# Side-chain replacements in a nanobody against a pyrin domain-containing protein

The target was a pyrin domain-containing protein from Percomorphaceae, possibly a single domain of it.

Target sequence: MTTFTEVLLQTLEDLGDDDFKKFKWYLWQKGALDGFPEIGKSRLENADRLDTVDQMVQTYGTNTVKVTRIVLVKINQNNLPNPSESDLHRALHHRGRDWRGQ

Starting nanobody, numbered sequentially along the chain: QLQLVETGGGLVKPGGSLRLSCVVSGFTVYYHTLAWVRQAPGKELEWVSSIFAFYELIYYEDSVKGRFTISTDNAKNTLYLQMSSLKPEDTAVYYCARAARPYSSRDYDHWGQGTQVTVSS

Modelled complex:
């Protein structure tokens, strides 16, 4: 069982560096968070992913997941690629079957 | 052992409905991005819909918006696709798949065997 803070950290680790920069940028934008308070830029500008999770938990408490969702929606459209046949073939082959019959 | 098993496919007339199920074992659907992906005869794979239940994030391909609904039942560790207003172009093998990274949908690392959906008169 993964804790919710471990899930949040893995979420930020899944973001590329450009998207993580955008994530932090939204956290310090006034009015961007559906009424939740921004986190001051000075607390985040040099924060890595772990520091950022700590700041969010300290600031938002039980609302941390909701705030994370708000920011992910704002940046998430850039991160949903179409699947490829190579991904499917790799997955089927890994299950111990030769997908081509060889 | 990670396993995804699709059921619920079948033959249906245009305008009809089907509900696909994907029973998951080896990981918890609530904490992972899961997707439905389909492949029509002679066509490439096409992403249909994704859900990350933990964040309540749901996405649909444009041609299925308003007709398909993705959901999870966390107690049964099961992913669903409710399909309605089905069209002949929805004919395909439907797969459930897990994103390679639990919190984003870049690549898929585990796939089910697929279930056939055929929409014809």
């Amino acid at each position: 069982m993964t804790t919710f803070t471990e899930v949040l950290l893995q979420t930020l680790e899944d973001l590329g560096d450009d998207d993580f920069k955008k994530f932090k940028w939204y956290l310090w934008q006034k009015g961007a968070l559906d009424g939740f308070p921004e986190i001051g830029k000075s607390r985040l500008e040099n924060a890595d992913r772990l520091d950022t999770v700590d700041q969010m938990v300290q600031t938002y408490g039980t609302n941390t997941v909701k705030v994370t969702r708000i920011v992910l929606v704002k940046i998430n459209q850039n991160n949903l690629p179409n699947p490829s046949e190579s991904d499917l073939h790799r997955a089927l082959h890994h299950r111990g079957r030769d997908w081509r019959g060889q | 052992q990670l396993q995804l098993v699709e059921t619920g496919g079948g033959l249906v007339k245009p305008g009809g409905s089907l509900r696909l199920s994907c029973v998951v074992s080896g990981f918890t659907v609530y904490y992972h991005t899961l997707a439905w992906v389909r492949q029509a005869p002679g066509k490439e794979l096409e992403w249909v819909s994704s859900i990350f239940a933990f964040y309540e994030l749901i996405y649909y391909e444009d041609s299925v918006k308003g007709r398909f609904t993705i959901s999870t039942d966390n107690a049964k560790n099961t992913l669903y696709l409710q399909m309605s207003s089905l069209k002949p172009e929805d004919t395909a093998v439907y797969y459930c798949a897990r994103a390679a990274r639990p919190y984003s949908s870049r690549d898929y690392d585990h796939w089910g065997q697929g279930t056939q959906v055929t929409v014809s008169s």

All structures and outcomes were computational predictions, and none was measured in a laboratory.

## Step 1: Tyrosine 31 to asparagine and serine 105 to arginine

Replacing tyrosine 31 in CDR1 with asparagine and serine 105 in CDR3 with arginine left predicted affinity about the same. Tyr31 had rested against target Met1 and Val7, whereas asparagine only grazed Thr2 and Val7. Arg105 reached further than serine, lying against target Leu80 and Pro83 and hydrogen-bonding to the Leu80 backbone, and the nanobody shifted. A loss at one site may have offset a gain at the other. The starting sequence remained the working design.

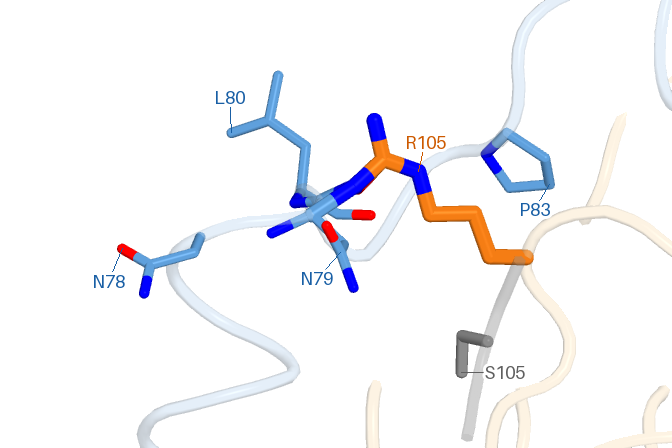
Serine 105 to arginine near target Asn79, Leu80 and Pro83, with the old side chain gray, the new one orange and target residues blue. Only one of the repeated predictions is pictured each time, with dashes for its possible hydrogen bonds; the text counts only contacts that most of the models share.

## Step 2: Tyrosine 55 to phenylalanine

Predicted affinity fell when tyrosine 55 in CDR2 became phenylalanine. The tyrosine had sat among the target's helical residues Leu8, Thr11, Val65, Thr68, Arg69 and Leu72, with a hydrogen bond to Thr11. Phenylalanine kept a backbone hydrogen bond to Arg69, but lost the bond to Thr11 and the packing against Leu8 and Arg69. The hydroxyl probably helped seat the ring, and tyrosine was retained.

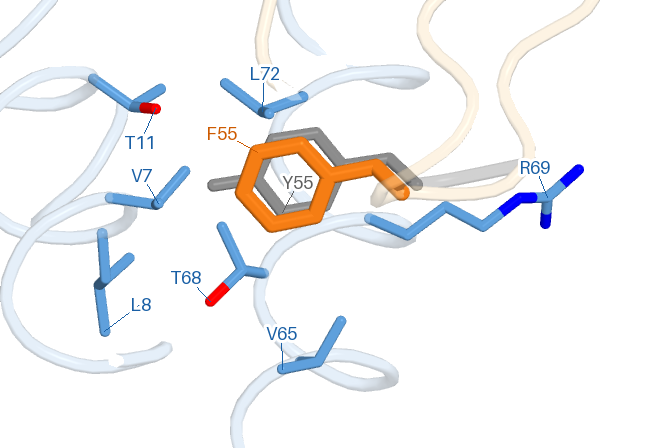
Tyrosine 55 to phenylalanine among target Leu8, Thr11, Val65, Thr68, Arg69 and Leu72.

## Step 3: Tyrosine 31 to tryptophan

Changing tyrosine 31 to tryptophan was predicted to impair binding. The larger ring still met target Val7 but exchanged Met1 for Thr3, and binder Tyr55 lost its packing against target Arg69. Extra bulk here may have disturbed the neighboring CDR2 contacts. The replacement was dropped.

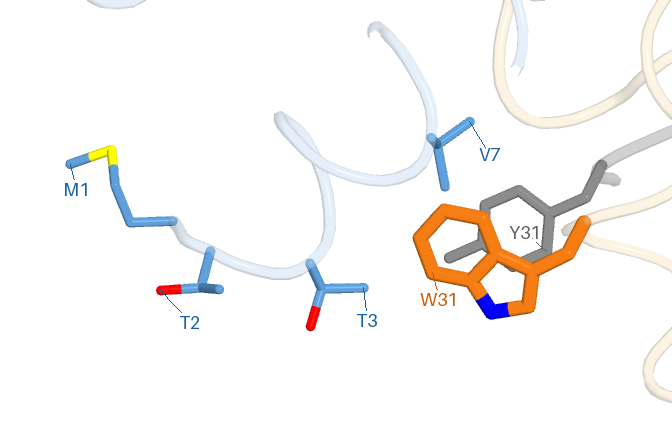
Tyrosine 31 to tryptophan beside target Met1, Thr3 and Val7.

## Step 4: Tyrosine 108 to tryptophan

With tyrosine 108 in CDR3 changed to tryptophan, predicted affinity was essentially unchanged. Both rings lay against target Pro83, and tryptophan also reached Pro81. Aromatic faces generally pair well with proline, but the added contact brought no evident benefit, so the working design kept tyrosine.

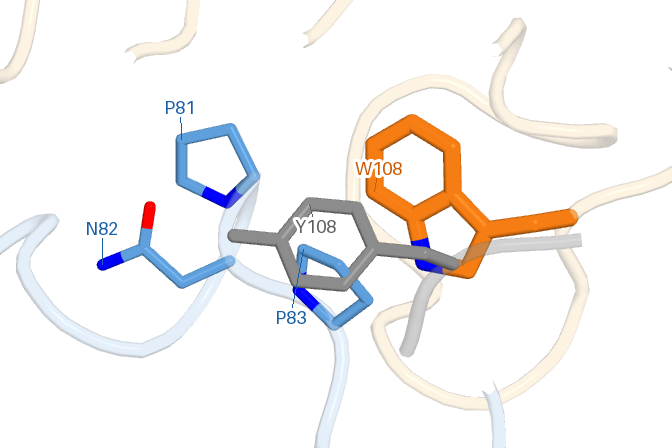
Tyrosine 108 to tryptophan beside target Pro81, Asn82 and Pro83.

## Step 5: Tyrosine 55 to isoleucine

Predicted affinity was lower with isoleucine in place of tyrosine 55. Of the tyrosine's target partners, only Val65 remained. The nanobody moved, and its Glu56 formed a salt bridge with target Arg69, but this and other new contacts apparently could not make up for the missing ring and hydrogen bonds. Isoleucine was not kept.

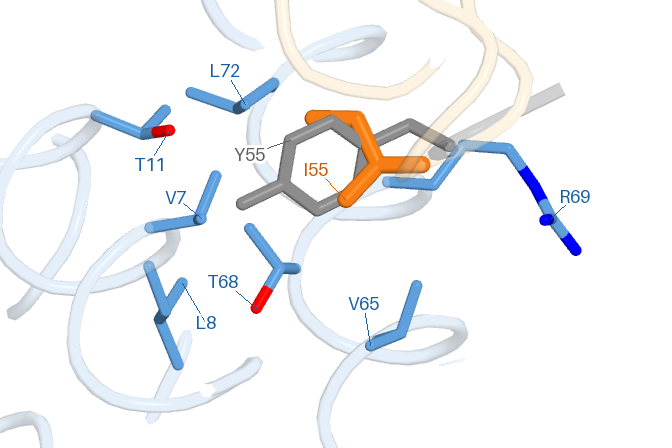
Tyrosine 55 to isoleucine with target Thr11, Val65, Arg69 and Leu72.

## Step 6: Leucine 34 to methionine and serine 105 to arginine

Predicted affinity rose when leucine 34 in CDR1 became methionine and serine 105 became arginine. Neither residue at position 34 touched the target consistently. Where serine had only brushed the target's loop, Arg105 lay along Pro81, Asn82 and Pro83. The nanobody shifted, bringing its Pro102 against target Asp14 and separating its Asp107 from the like-charged target Asp87, although binder Glu44 now approached target Glu85.

The arginine's reach offered a plausible explanation, but an internal effect of methionine could not be excluded. Both replacements entered the working design.

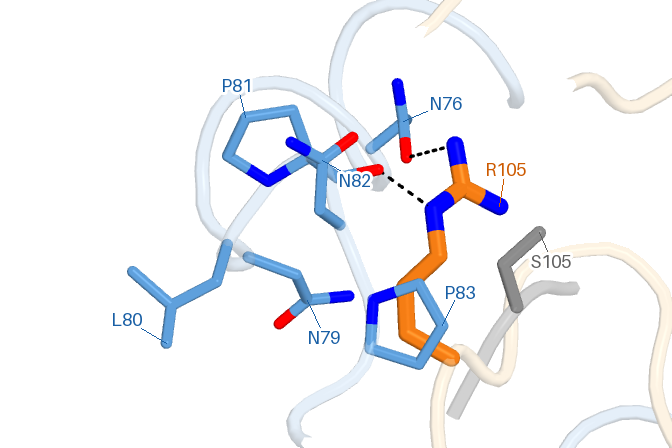
Serine 105 to arginine alongside target Pro81, Asn82 and Pro83.

## Step 7: Tyrosine 55 to isoleucine and arginine 106 to serine

Together, tyrosine 55 to isoleucine and arginine 106 to serine in CDR3 were predicted to impair binding severely. Ile55 again reached only target Val65, and binder Leu57 came away from target Arg69. Ser106 touched target Pro83 and Asp87 but lacked the arginine's salt bridge to Asp87. Step 5 suggested that isoleucine contributed to the loss, while the serine's share remained unresolved. Neither was carried forward.

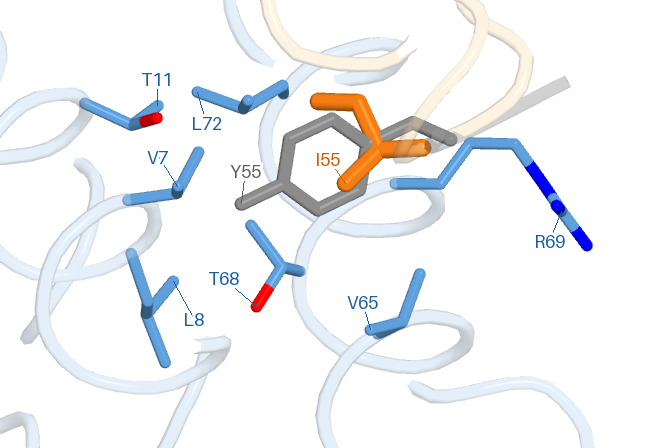
Tyrosine 55 to isoleucine amid target Thr11, Val65, Thr68 and Arg69.

## Step 8: Tyrosine 31 to asparagine

When tyrosine 31 alone became asparagine, predicted affinity fell. Both side chains touched target Val7, so the contacts did not explain the difference, although a small amide would be expected to cover valine less well than a ring. The result fitted the idea of opposing effects in step 1. Tyr31 stayed.

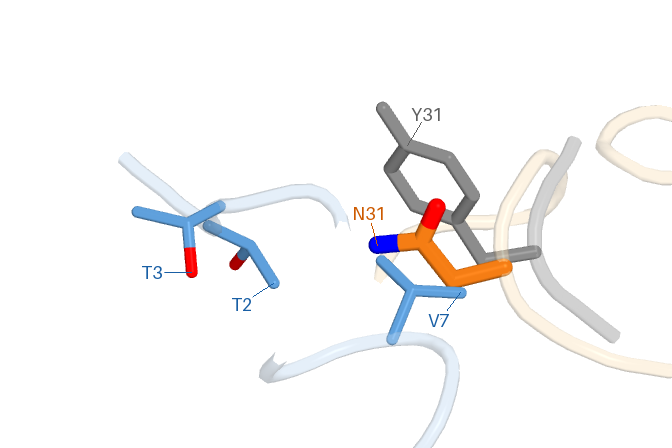
Tyrosine 31 to asparagine near target Thr2, Thr3 and Val7.

## Step 9: Tyrosine 55 to valine

Changing tyrosine 55 to valine gave a lower predicted affinity. Valine met only target Thr68 and made neither of the tyrosine's hydrogen bonds. Binder Arg101 gained a salt bridge to target Asp14, but the short, branched valine seemed unable to span the space between Thr11 and Leu72 on the target. The working design was left as it was.

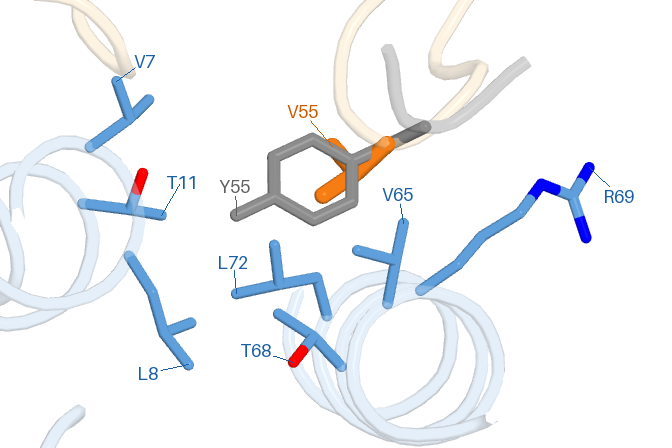
Tyrosine 55 to valine with target Thr11, Thr68 and Leu72.

## Step 10: Phenylalanine 54 to leucine and arginine 101 to isoleucine

Phenylalanine 54 to leucine in CDR2, paired with arginine 101 to isoleucine in CDR3, was predicted to impair binding. Phe54 had covered a hydrophobic patch of target Phe4, Val7 and Val65, of which leucine reached only Val7. Arg101 had rested on target Asp14, which isoleucine scarcely met. Either loss could have mattered, and both replacements were discarded.

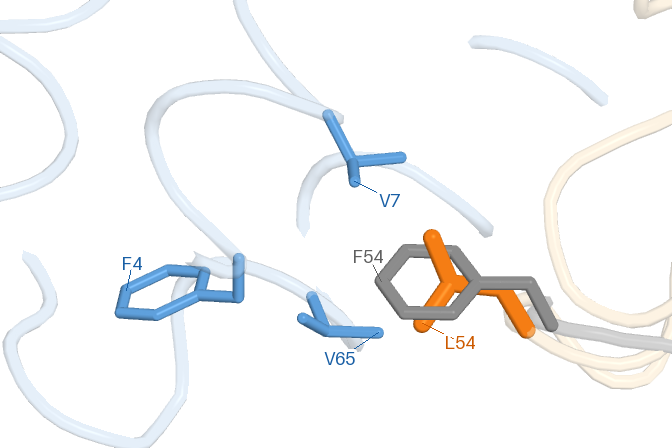
Phenylalanine 54 to leucine beside target Phe4, Val7 and Val65.

## Step 11: Arginine 106 to glycine

Predicted affinity was higher with glycine in place of arginine 106. The arginine had formed a salt bridge with target Asp87 but had also stood close to the positive target Arg90. Glycine made no lasting contact, and the nanobody shifted, giving up some packing at its Arg101, Arg105 and Tyr108. Relief of charge repulsion or greater backbone freedom in CDR3 may have outweighed these losses. Gly106 joined the working design.

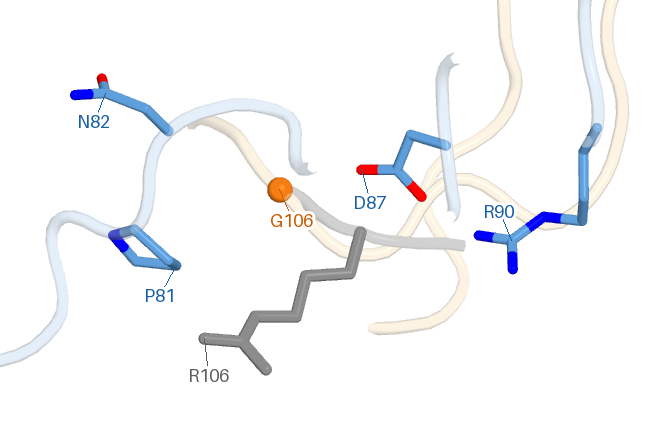
Arginine 106 to glycine near target Asp87 and Arg90.

## Step 12: Proline 102 to glutamine

On changing proline 102 in CDR3 to glutamine, predicted affinity fell. Proline had by now nestled against target Thr11, Asp14, Leu15 and Leu72. Glutamine formed a hydrogen bond to Thr11 and a backbone hydrogen bond to Asp14, but left both leucines. In the shifted complex, binder Tyr103 also lost its hydrogen bond to target Asp19. Proline's nonpolar, rigid ring was probably worth more than the new polar contacts, and it was retained.

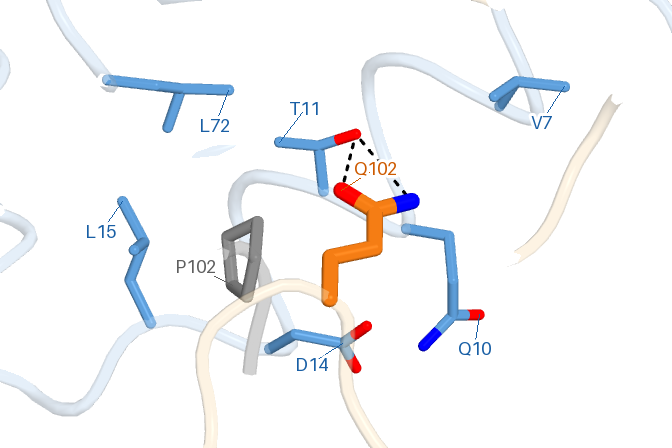
Proline 102 to glutamine among target Thr11, Asp14, Leu15 and Leu72.

## Step 13: Tyrosine 55 to phenylalanine and arginine 105 to histidine

Predicted affinity fell sharply when tyrosine 55 became phenylalanine and arginine 105 became histidine. Phe55 again lacked the hydrogen bond to target Thr11, while His105 touched target Asn79 instead of Leu80 and Pro81. As the nanobody moved, its Pro102 left target Thr11 and Leu15, and its Tyr103 lost the bond to target Asp19. The disturbance thus seemed to involve both CDR2 and CDR3, though the histidine's role was not isolated. The pair was dropped.

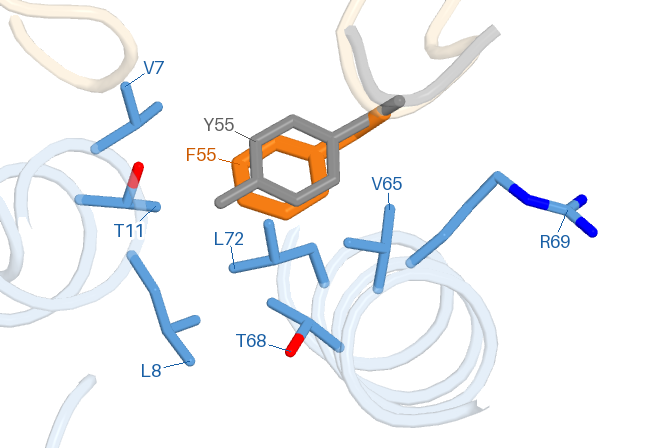
Tyrosine 55 to phenylalanine with target Thr11, Val65, Arg69 and Leu72.

## Step 14: Arginine 105 to lysine and glycine 106 to serine

Combining arginine 105 to lysine with glycine 106 to serine gave a far lower predicted affinity. Lysine preserved the charge and the contact with target Pro81 but lost Leu80, and serine merely skimmed Pro81 and Asn82. The nanobody repositioned, with its Pro102 leaving target Leu15. The loop may have depended on arginine's flat guanidinium group, glycine's flexibility or both. Neither replacement was adopted.

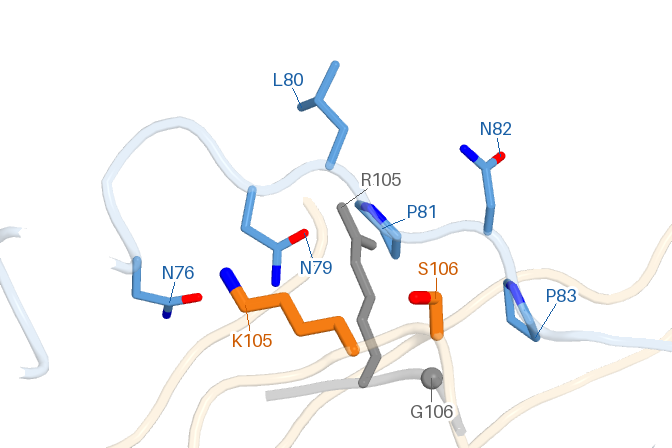
Arginine 105 to lysine and glycine 106 to serine beside target Leu80, Pro81 and Asn82.

## Step 15: Tyrosine 55 to valine

Tyrosine 55 to valine, now in the presence of Gly106, was predicted to impair binding greatly. Valine touched target Thr68 and Arg69 without hydrogen bonding. The nanobody shifted, separating its Pro102 from target Thr11 and Leu15 and breaking the bond from its Tyr103 to target Asp19. The penalty exceeded that of step 9, perhaps because this CDR3 arrangement also relied on Tyr55, which was kept.

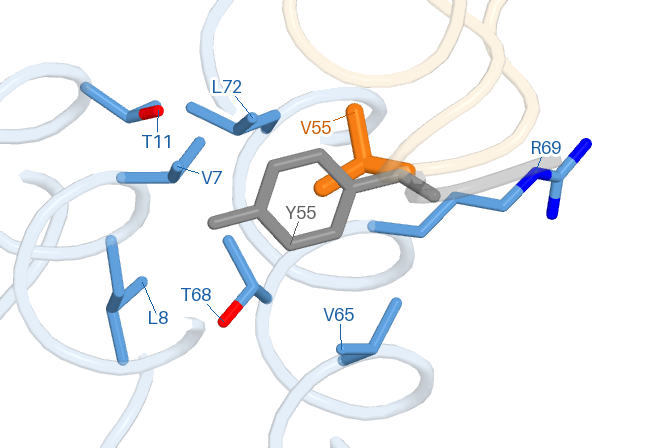
Tyrosine 55 to valine amid target Thr11, Thr68, Arg69 and Leu72.

## Step 16: Tyrosine 30 to serine

Changing tyrosine 30 in CDR1 to serine was predicted to improve binding. Neither side chain held a persistent contact with the target, so direct interactions did not explain the gain. The nanobody shifted, which suggested an indirect effect, possibly through the shape of CDR1. Ser30 was carried into the working design.

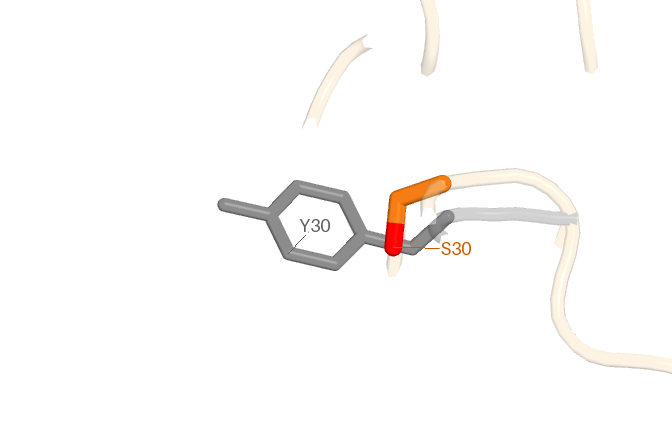
Tyrosine 30 to serine, with no target residue near enough to be drawn.

## The resulting design

The best design carried Ser30, Met34, Arg105 and Gly106. Its predicted affinity was far higher than that of the starting nanobody, and its interface was modelled with confidence.

Final sequence: QLQLVETGGGLVKPGGSLRLSCVVSGFTVSYHTMAWVRQAPGKELEWVSSIFAFYELIYYEDSVKGRFTISTDNAKNTLYLQMSSLKPEDTAVYYCARAARPYSRGDYDHWGQGTQVTVSS

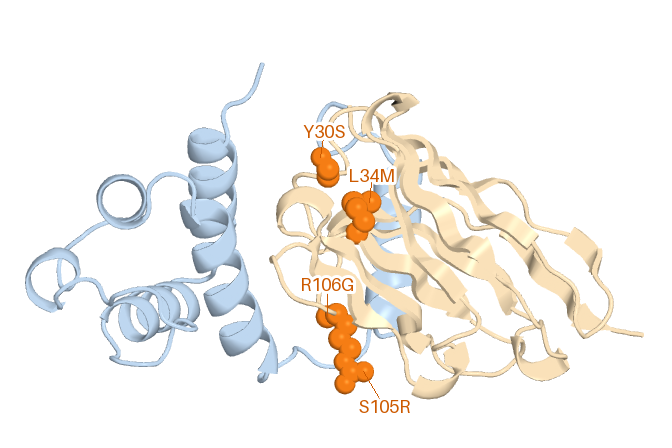
The whole final complex, with the target pale blue, the nanobody pale orange and side chains that differ from the start as orange spheres.

## What the predictions favored

On the target's helices, the predictions most clearly favored tyrosine at binder position 55, where it supplied both a broad ring and a hydrogen bond to target Thr11. Around it, the preferred binder had Tyr31 on target Val7, an aromatic Phe54 over target Phe4, Val7 and Val65, and a compact Pro102 against target Leu15 and Leu72. Binder Tyr103, never varied, hydrogen-bonded to target Asp19.

Toward the target's loop, the favored combination was a long arginine at binder position 105 followed by glycine at 106. Framework residues Val37, Leu45, Tyr95 and Trp111, also never varied, joined Tyr108 in covering the region of target Pro83 and Leu88. Away from direct contact, serine was preferred to tyrosine at binder position 30.

The predictions argued against removing the hydroxyl or ring of Tyr55, placing asparagine or tryptophan at position 31, and trading the packing of Pro102 for glutamine's hydrogen bonds. They also disfavored arginine relative to glycine at position 106, where its salt bridge came with a like charge nearby.